# Editing a nanobody against a PilZ domain-containing protein

The surface this nanobody covers is a set of strands with nonpolar side chains, bordered by charged residues and an arginine-rich segment near the N-terminus. It belongs to a PilZ domain-containing protein from Candidatus Omnitrophota.

Target sequence: MSQKVERRKYPRIRDENISIKLSGDGFDTITQSLDVSASGIYCKVDRPIPVMSRVQLVLSLPGKPNASHPITMNIDGVVVREHPVKKDGRVQYYDVAIFFNMLMPKERKSLIQYINSRVE

Starting nanobody: QVQLVESGGGSVQAGGSLRLSCAASGSISSIDLMGWFRQAPGKEREGVAALDTGSGTTYYANSVKGRFTVSLDNAKNTVYLQMNSLKPEDTALYYCAAFDFYYDSDGREVIVSYWGQGTQVTVSA

The binder meets it mainly through CDR3, with further contacts from CDR1, CDR2 and the framework. Numbering is sequential along each chain, not by an antibody scheme. Each round edits the parent sequence, meaning the best design so far. All structures and outcomes here come from computation, and none has been measured.

## 1. What happens with Ile28Val in CDR1?

The binder's Ile28 has no lasting contact with the target. Shortening it is predicted to be neutral, and the parent sequence stays. Valine makes no steady contact either, so the missing methylene probably had little to do at the interface.

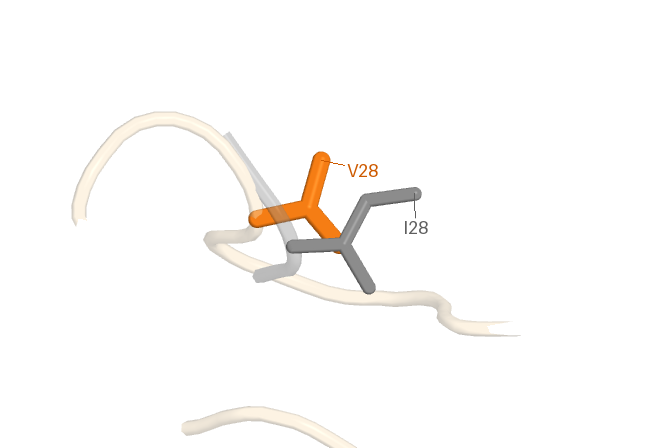
Ile28Val, with no target residue near enough to draw; close-ups show old side chains in gray, new ones in orange and target residues in blue. In every panel, a dashed line is a polar contact in that particular model; the text counts only contacts that most of the models share.

## 2. How does Phe99Tyr fare in CDR3?

The binder's Phe99 rests against the target's Val80 and the target's own Phe99. With tyrosine, predicted binding is sharply reduced, and the edit is dropped. No reliable pose emerges, so the new contacts are unknown. A hydroxyl may be costly to bury among these nonpolar neighbours.

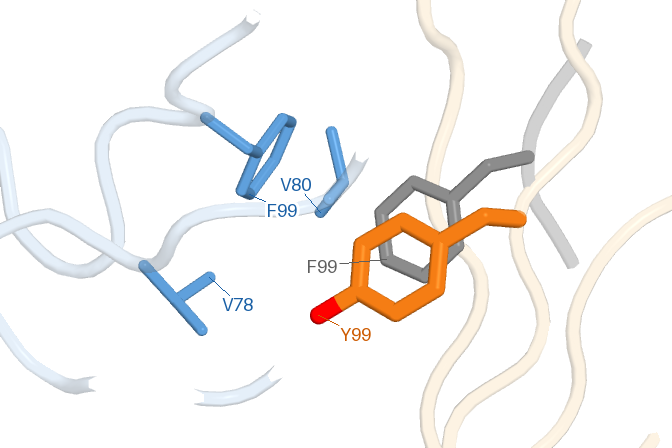
Phe99Tyr with the target's Val78, Val80 and Phe99.

## 3. What does Ile111Gln do?

Ile111, in CDR3, lies against the target's Ala97 and Phe99 and hydrogen-bonds through its backbone to Ser39. The modelled interface deteriorates greatly, so isoleucine stays. Glutamine only grazes the target around Gly40, Val80, Ala97 and Phe99. Its polar amide is probably a poor substitute for hydrocarbon here.

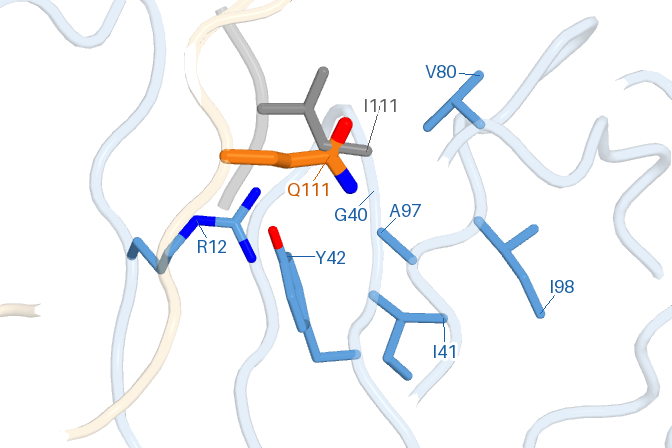
Ile111Gln with target residues including Tyr42, Val80 and Ala97.

## 4. How do Arg108Val and Val112Pro work together?

In CDR3, Arg108 leans on the target's Arg12, while Val112 just brushes its Arg7. The pair is predicted to be harmful and is not kept. Val108 scarcely reaches the target's Asp35, Pro112 has no steady partner, and the binder's Val110 and Ile111 lose packing. Either edit could have disturbed the loop.

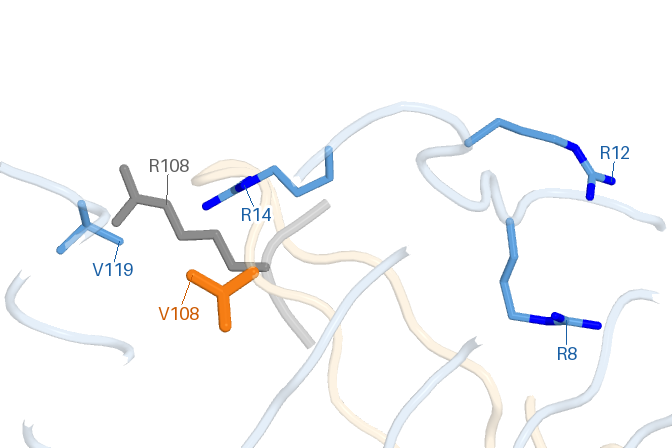
Arg108Val with the target's Arg8, Arg12, Arg14 and Val119.

## 5. What follows from Leu33Ala with Tyr102Val?

Leu33 in CDR1 touches the target's Val51 and Val80. Tyr102 in CDR3 lies along its Lys4 and Arg7 and hydrogen-bonds to its Val5 backbone. Predicted binding is reduced, leaving the parent sequence in place. Ala33 makes no steady contact, and Val102 only skims the target's Arg7 and Arg8. Lost packing is the likely cost, though the two shares cannot be separated.

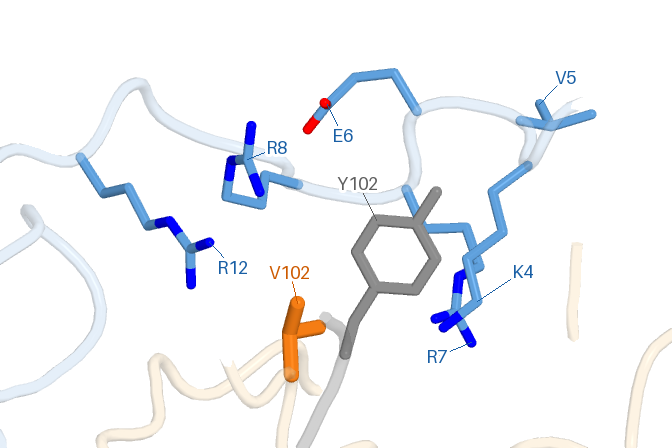
Tyr102Val with the target's Lys4 through Arg8 and Arg12.

## 6. What is the effect of Tyr59Trp and Arg108Tyr?

Tyr59 in CDR2 sits against the target's Val51, and the binder's Arg108 against its Arg12. This combination is predicted to be deleterious and is set aside. Trp59 still meets Val51, while Tyr108 lies against the target's Arg14 and Asp35, with a hydrogen bond to Arg14. These contacts do not readily explain the decline.

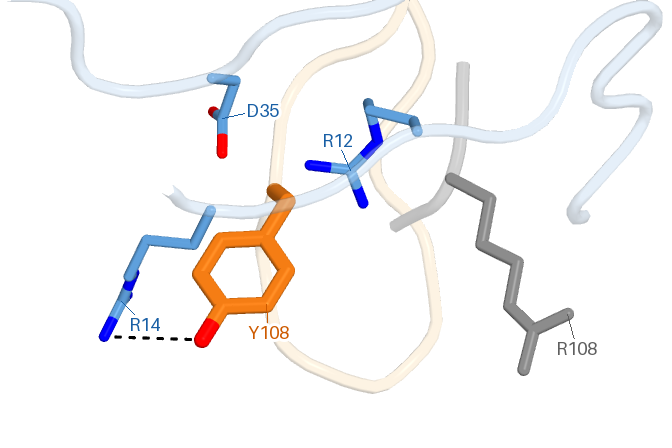
Arg108Tyr with the target's Arg12, Arg14 and Asp35, the old binder overlaid on the new pose.

## 7. What comes of Val110Trp?

Val110 in CDR3 nestles against the target's Arg12. With tryptophan, the modelled interface deteriorates, and the edit is discarded. Trp110 finds no steady partner, which suggests that the large ring cannot settle where valine sat. A new salt bridge from the binder's Asp32 to the target's Lys4 does not compensate.

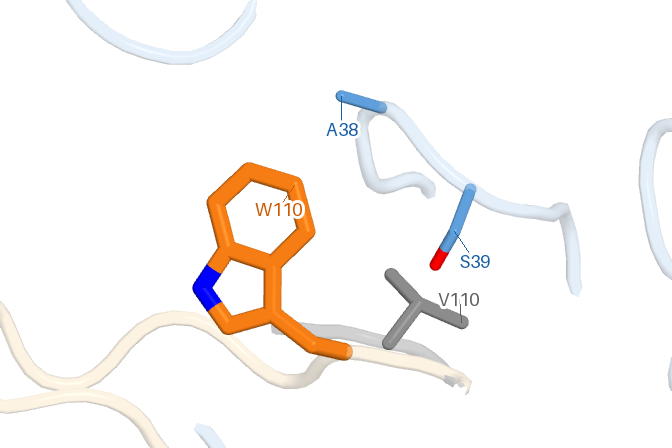
Val110Trp with the target's Ala38 and Ser39, the old binder overlaid on the new pose.

## 8. What comes of Val110Ile?

The same valine beside the target's Arg12 now grows by one carbon. Predicted binding is essentially unchanged, as is the parent sequence. Isoleucine keeps the Arg12 contact, and the binder's Asp32 again pairs with the target's Lys4. A little extra hydrocarbon apparently fits but adds nothing useful.

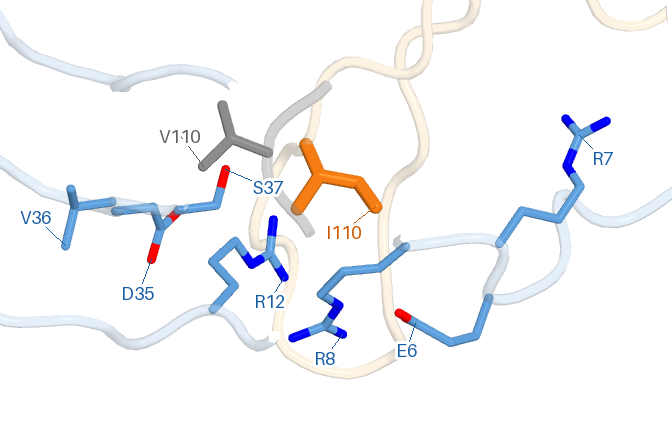
Val110Ile with target residues including Arg8, Arg12 and Ser37.

## 9. How do Val110Asp and Ser113Pro fare?

Val110 touches the target's Arg12, and Ser113, further along CDR3, touches the target's Phe99. The modelled interface improves, and both edits enter the parent sequence.

Asp110 forms a salt bridge with Arg12, contacts the target's Arg8, and hydrogen-bonds to its Ser37 and, through the backbone, to Tyr42. Pro113 stays against Phe99. A small acid plausibly suits this polar spot better than the nonpolar side chains tried, but proline may also help by stiffening the loop.

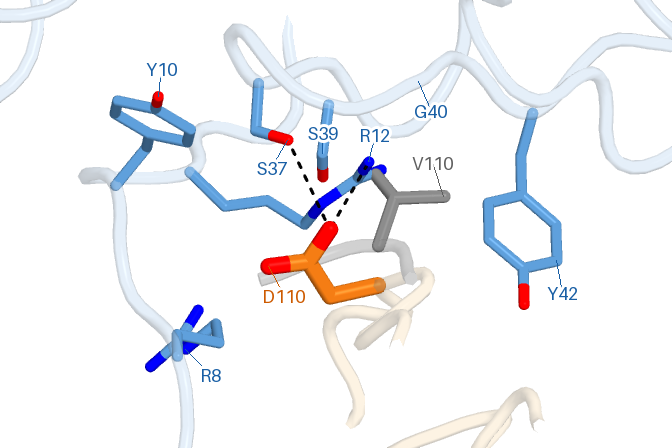
Val110Asp with target residues including Arg8, Arg12, Ser37 and Tyr42.

## 10. What happens with Tyr102Asp and Asp106Arg?

The binder's Tyr102 now lies along the target's Lys4, Glu6, Arg7 and Arg8, while Asp106 in CDR3 has no steady partner. The pair is predicted to be beneficial and is carried forward.

Asp102 makes salt bridges with the target's Arg7 and Arg12, plus a backbone hydrogen bond to Arg12. Arg106 only just reaches the target's Glu120. Charge pairing at 102 is the likelier explanation, although neither edit is tested alone.

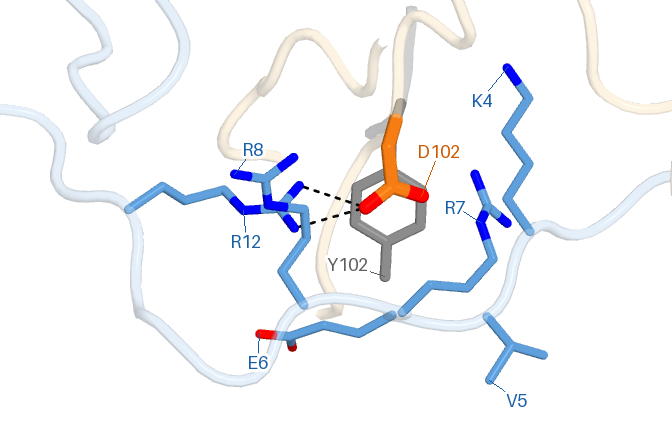
Tyr102Asp with the target's Lys4 through Arg8 and Arg12.

## 11. What do Phe101Trp and Asp102Gln do?

Phe101 in CDR3 rests on the target's Val80 and Arg81, and Asp102 pairs with its Arg7 and Arg12. Predicted binding is greatly reduced, so neither edit is kept. Trp101 retains that packing and adds a backbone hydrogen bond to the target's Lys4, but Gln102 loses steady contact and the pose shifts. The lost charge, the larger ring or both may be responsible.

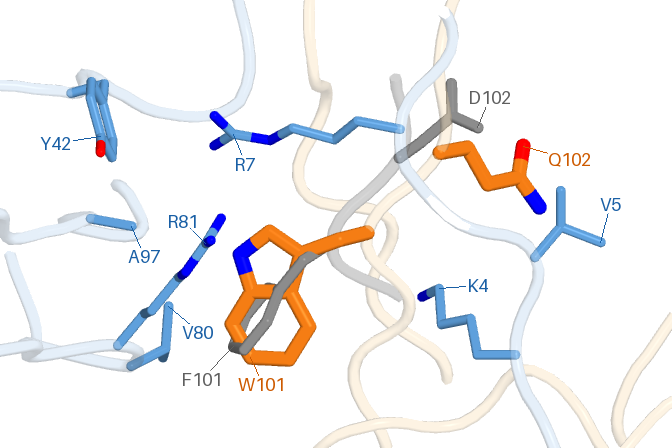
Phe101Trp and Asp102Gln with target residues including Lys4, Arg7, Val80 and Arg81.

## 12. What is the effect of Ile111Trp?

The binder's Ile111 now contacts the target's Tyr42, Val80, Ala97, Ile98 and Phe99, with a backbone hydrogen bond to Ser39. The edit is predicted to be strongly deleterious and is dropped. Tryptophan still packs against the target, but the pose moves, losing the Ser39 bond and the salt bridge from the binder's Asp102 to the target's Arg12. Taken with glutamine, this suggests that both size and nonpolar character matter.

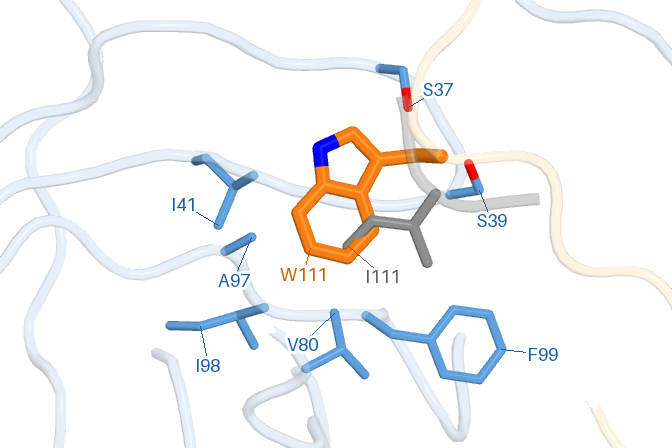
Ile111Trp with target residues including Ser39, Val80, Ala97 and Phe99.

## 13. How do Phe99Thr and Arg108Phe work together?

The binder's Phe99 covers the target's Val80 and Phe99. Arg108 runs along the target's Arg12, Ile13 and Arg14, with a backbone hydrogen bond to Arg12. The modelled interface deteriorates severely, and the parent sequence stands. In a shifted pose, Thr99 hardly meets the target's Val80 and Arg81, and Phe108 only brushes Arg12. Both sites lose packing, so neither edit can take the blame alone.

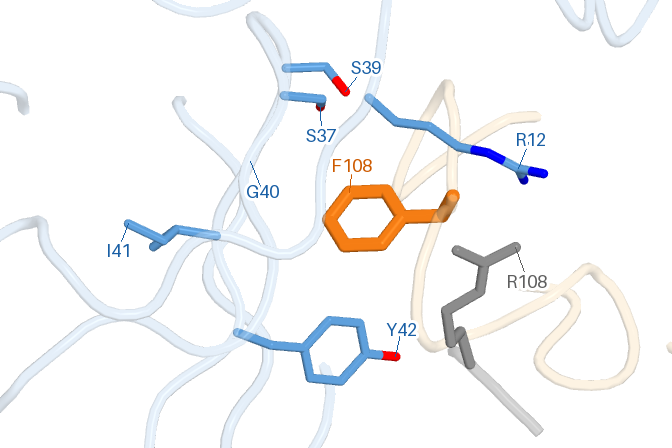
Arg108Phe with target residues including Arg12, Ser37 and Tyr42, the old binder overlaid on the new pose.

## 14. What follows from Asp32Glu with Asp102Asn?

Asp32 in CDR1 has no steady contact in the parent sequence, whereas Asp102 pairs with the target's Arg7 and Arg12. Together the edits are predicted to be harmful, and they are discarded. Glu32 gains a salt bridge with the target's Arg81, but Asn102 merely grazes Arg7. Since asparagine resembles aspartate in shape, the missing charge is a plausible cause, though Glu32 may contribute.

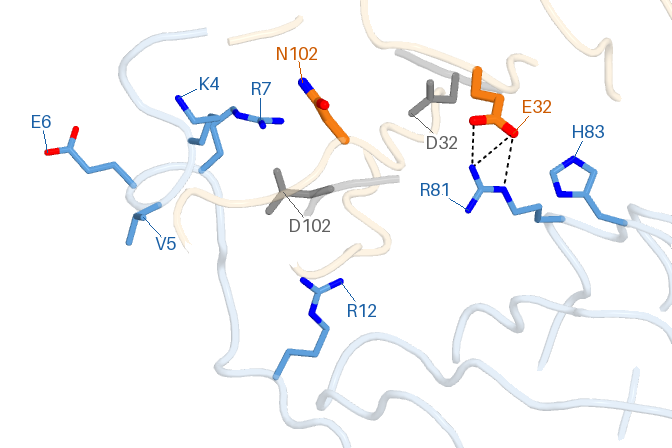
Asp102Asn and Asp32Glu with target residues including Arg7, Arg12 and Arg81.

## 15. What does Tyr59Ile do?

The binder's Tyr59 lies against the target's Val51. With isoleucine, predicted binding is much reduced, so tyrosine stays. Ile59 also touches Val51, and the contacts therefore leave this large effect unexplained.

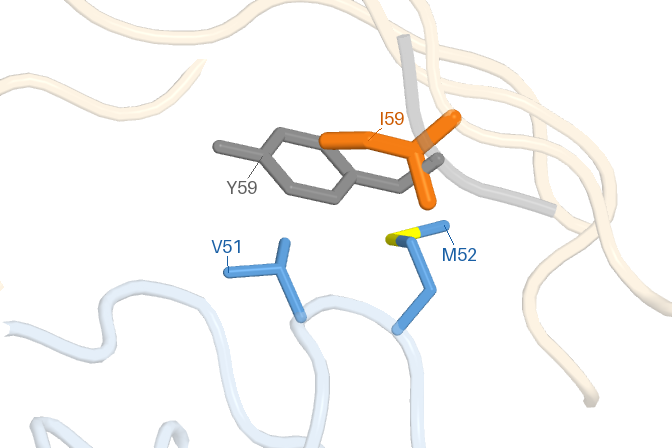
Tyr59Ile with the target's Val51 and Met52.

## 16. How does Glu109Arg fare?

Glu109 in CDR3 touches the target's Tyr42 and forms a salt bridge with its Arg81. Its backbone hydrogen-bonds to the target's Asp35, whose negative charge lies near its own. Reversing the charge is predicted to be very helpful, and the edit joins the parent sequence.

Arg109 keeps the backbone bond and the Tyr42 contact, and forms salt bridges with the target's Asp35 and Asp95. Turning repulsion into attraction probably outweighs both the lost Arg81 pairing and the nearby positive charge of the target's Arg14.

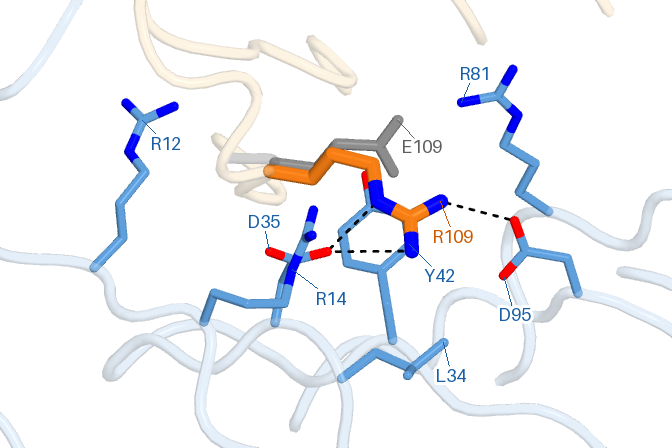
Glu109Arg with target residues including Arg14, Asp35, Tyr42, Arg81 and Asp95.

## 17. What happens with Asp100Glu and Tyr103Arg?

In CDR3, Asp100 pairs with the target's Lys4, while Tyr103 only skims its Lys4 and Arg12. The combination is predicted to be harmless but no better, and is not adopted. Glu100 pairs with the target's Arg8 instead, and Arg103 sits near the like-charged Arg14. These positions may be tolerant, or the two effects may cancel.

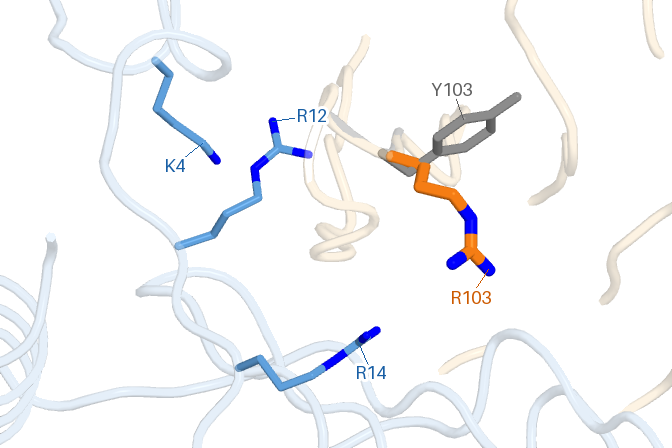
Tyr103Arg with the target's Lys4, Arg12 and Arg14.

## What does this target want from a binder?

The best design is the one from round 16, carrying Tyr102Asp, Asp106Arg, Glu109Arg, Val110Asp and Ser113Pro. Its interface is modelled with confidence, and its predicted binding is greatly improved over the start.

Final nanobody: QVQLVESGGGSVQAGGSLRLSCAASGSISSIDLMGWFRQAPGKEREGVAALDTGSGTTYYANSVKGRFTVSLDNAKNTVYLQMNSLKPEDTALYYCAAFDFDYDSRGRRDIVPYWGQGTQVTVSA

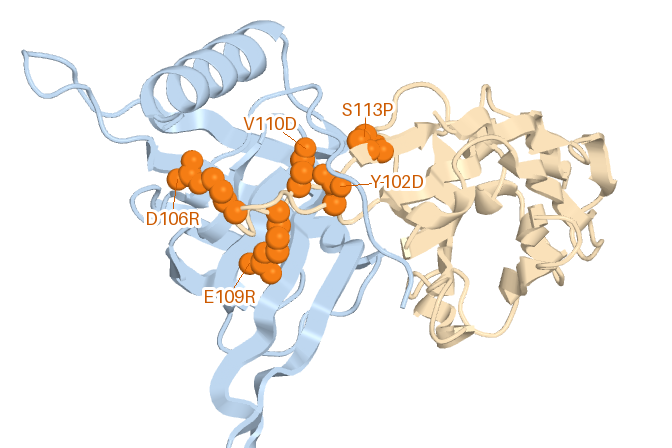
The whole final complex, with the target in pale blue, the binder in pale orange and the side chains that differ from the start as orange spheres.

The predictions favor a nonpolar core, with the binder's Phe99 and Ile111 over the target's Val80, Ala97 and Phe99. They also favor keeping Tyr59 against the target's Val51, for unclear reasons.

Around that core, they favor charges matched to their immediate neighbours. The clearest case is arginine at binder position 109, facing the target's Asp35 and Asp95. Aspartates at 102 and 110 suit the target's Arg12, though each arrived with a second edit. Arg108 seems worth keeping, but is only ever replaced alongside another residue.

The models argue against added polarity at binder positions 99 and 111, tryptophan at 110 or 111, isoleucine at 59, an acid at 109 and, less certainly, a neutral amide at 102.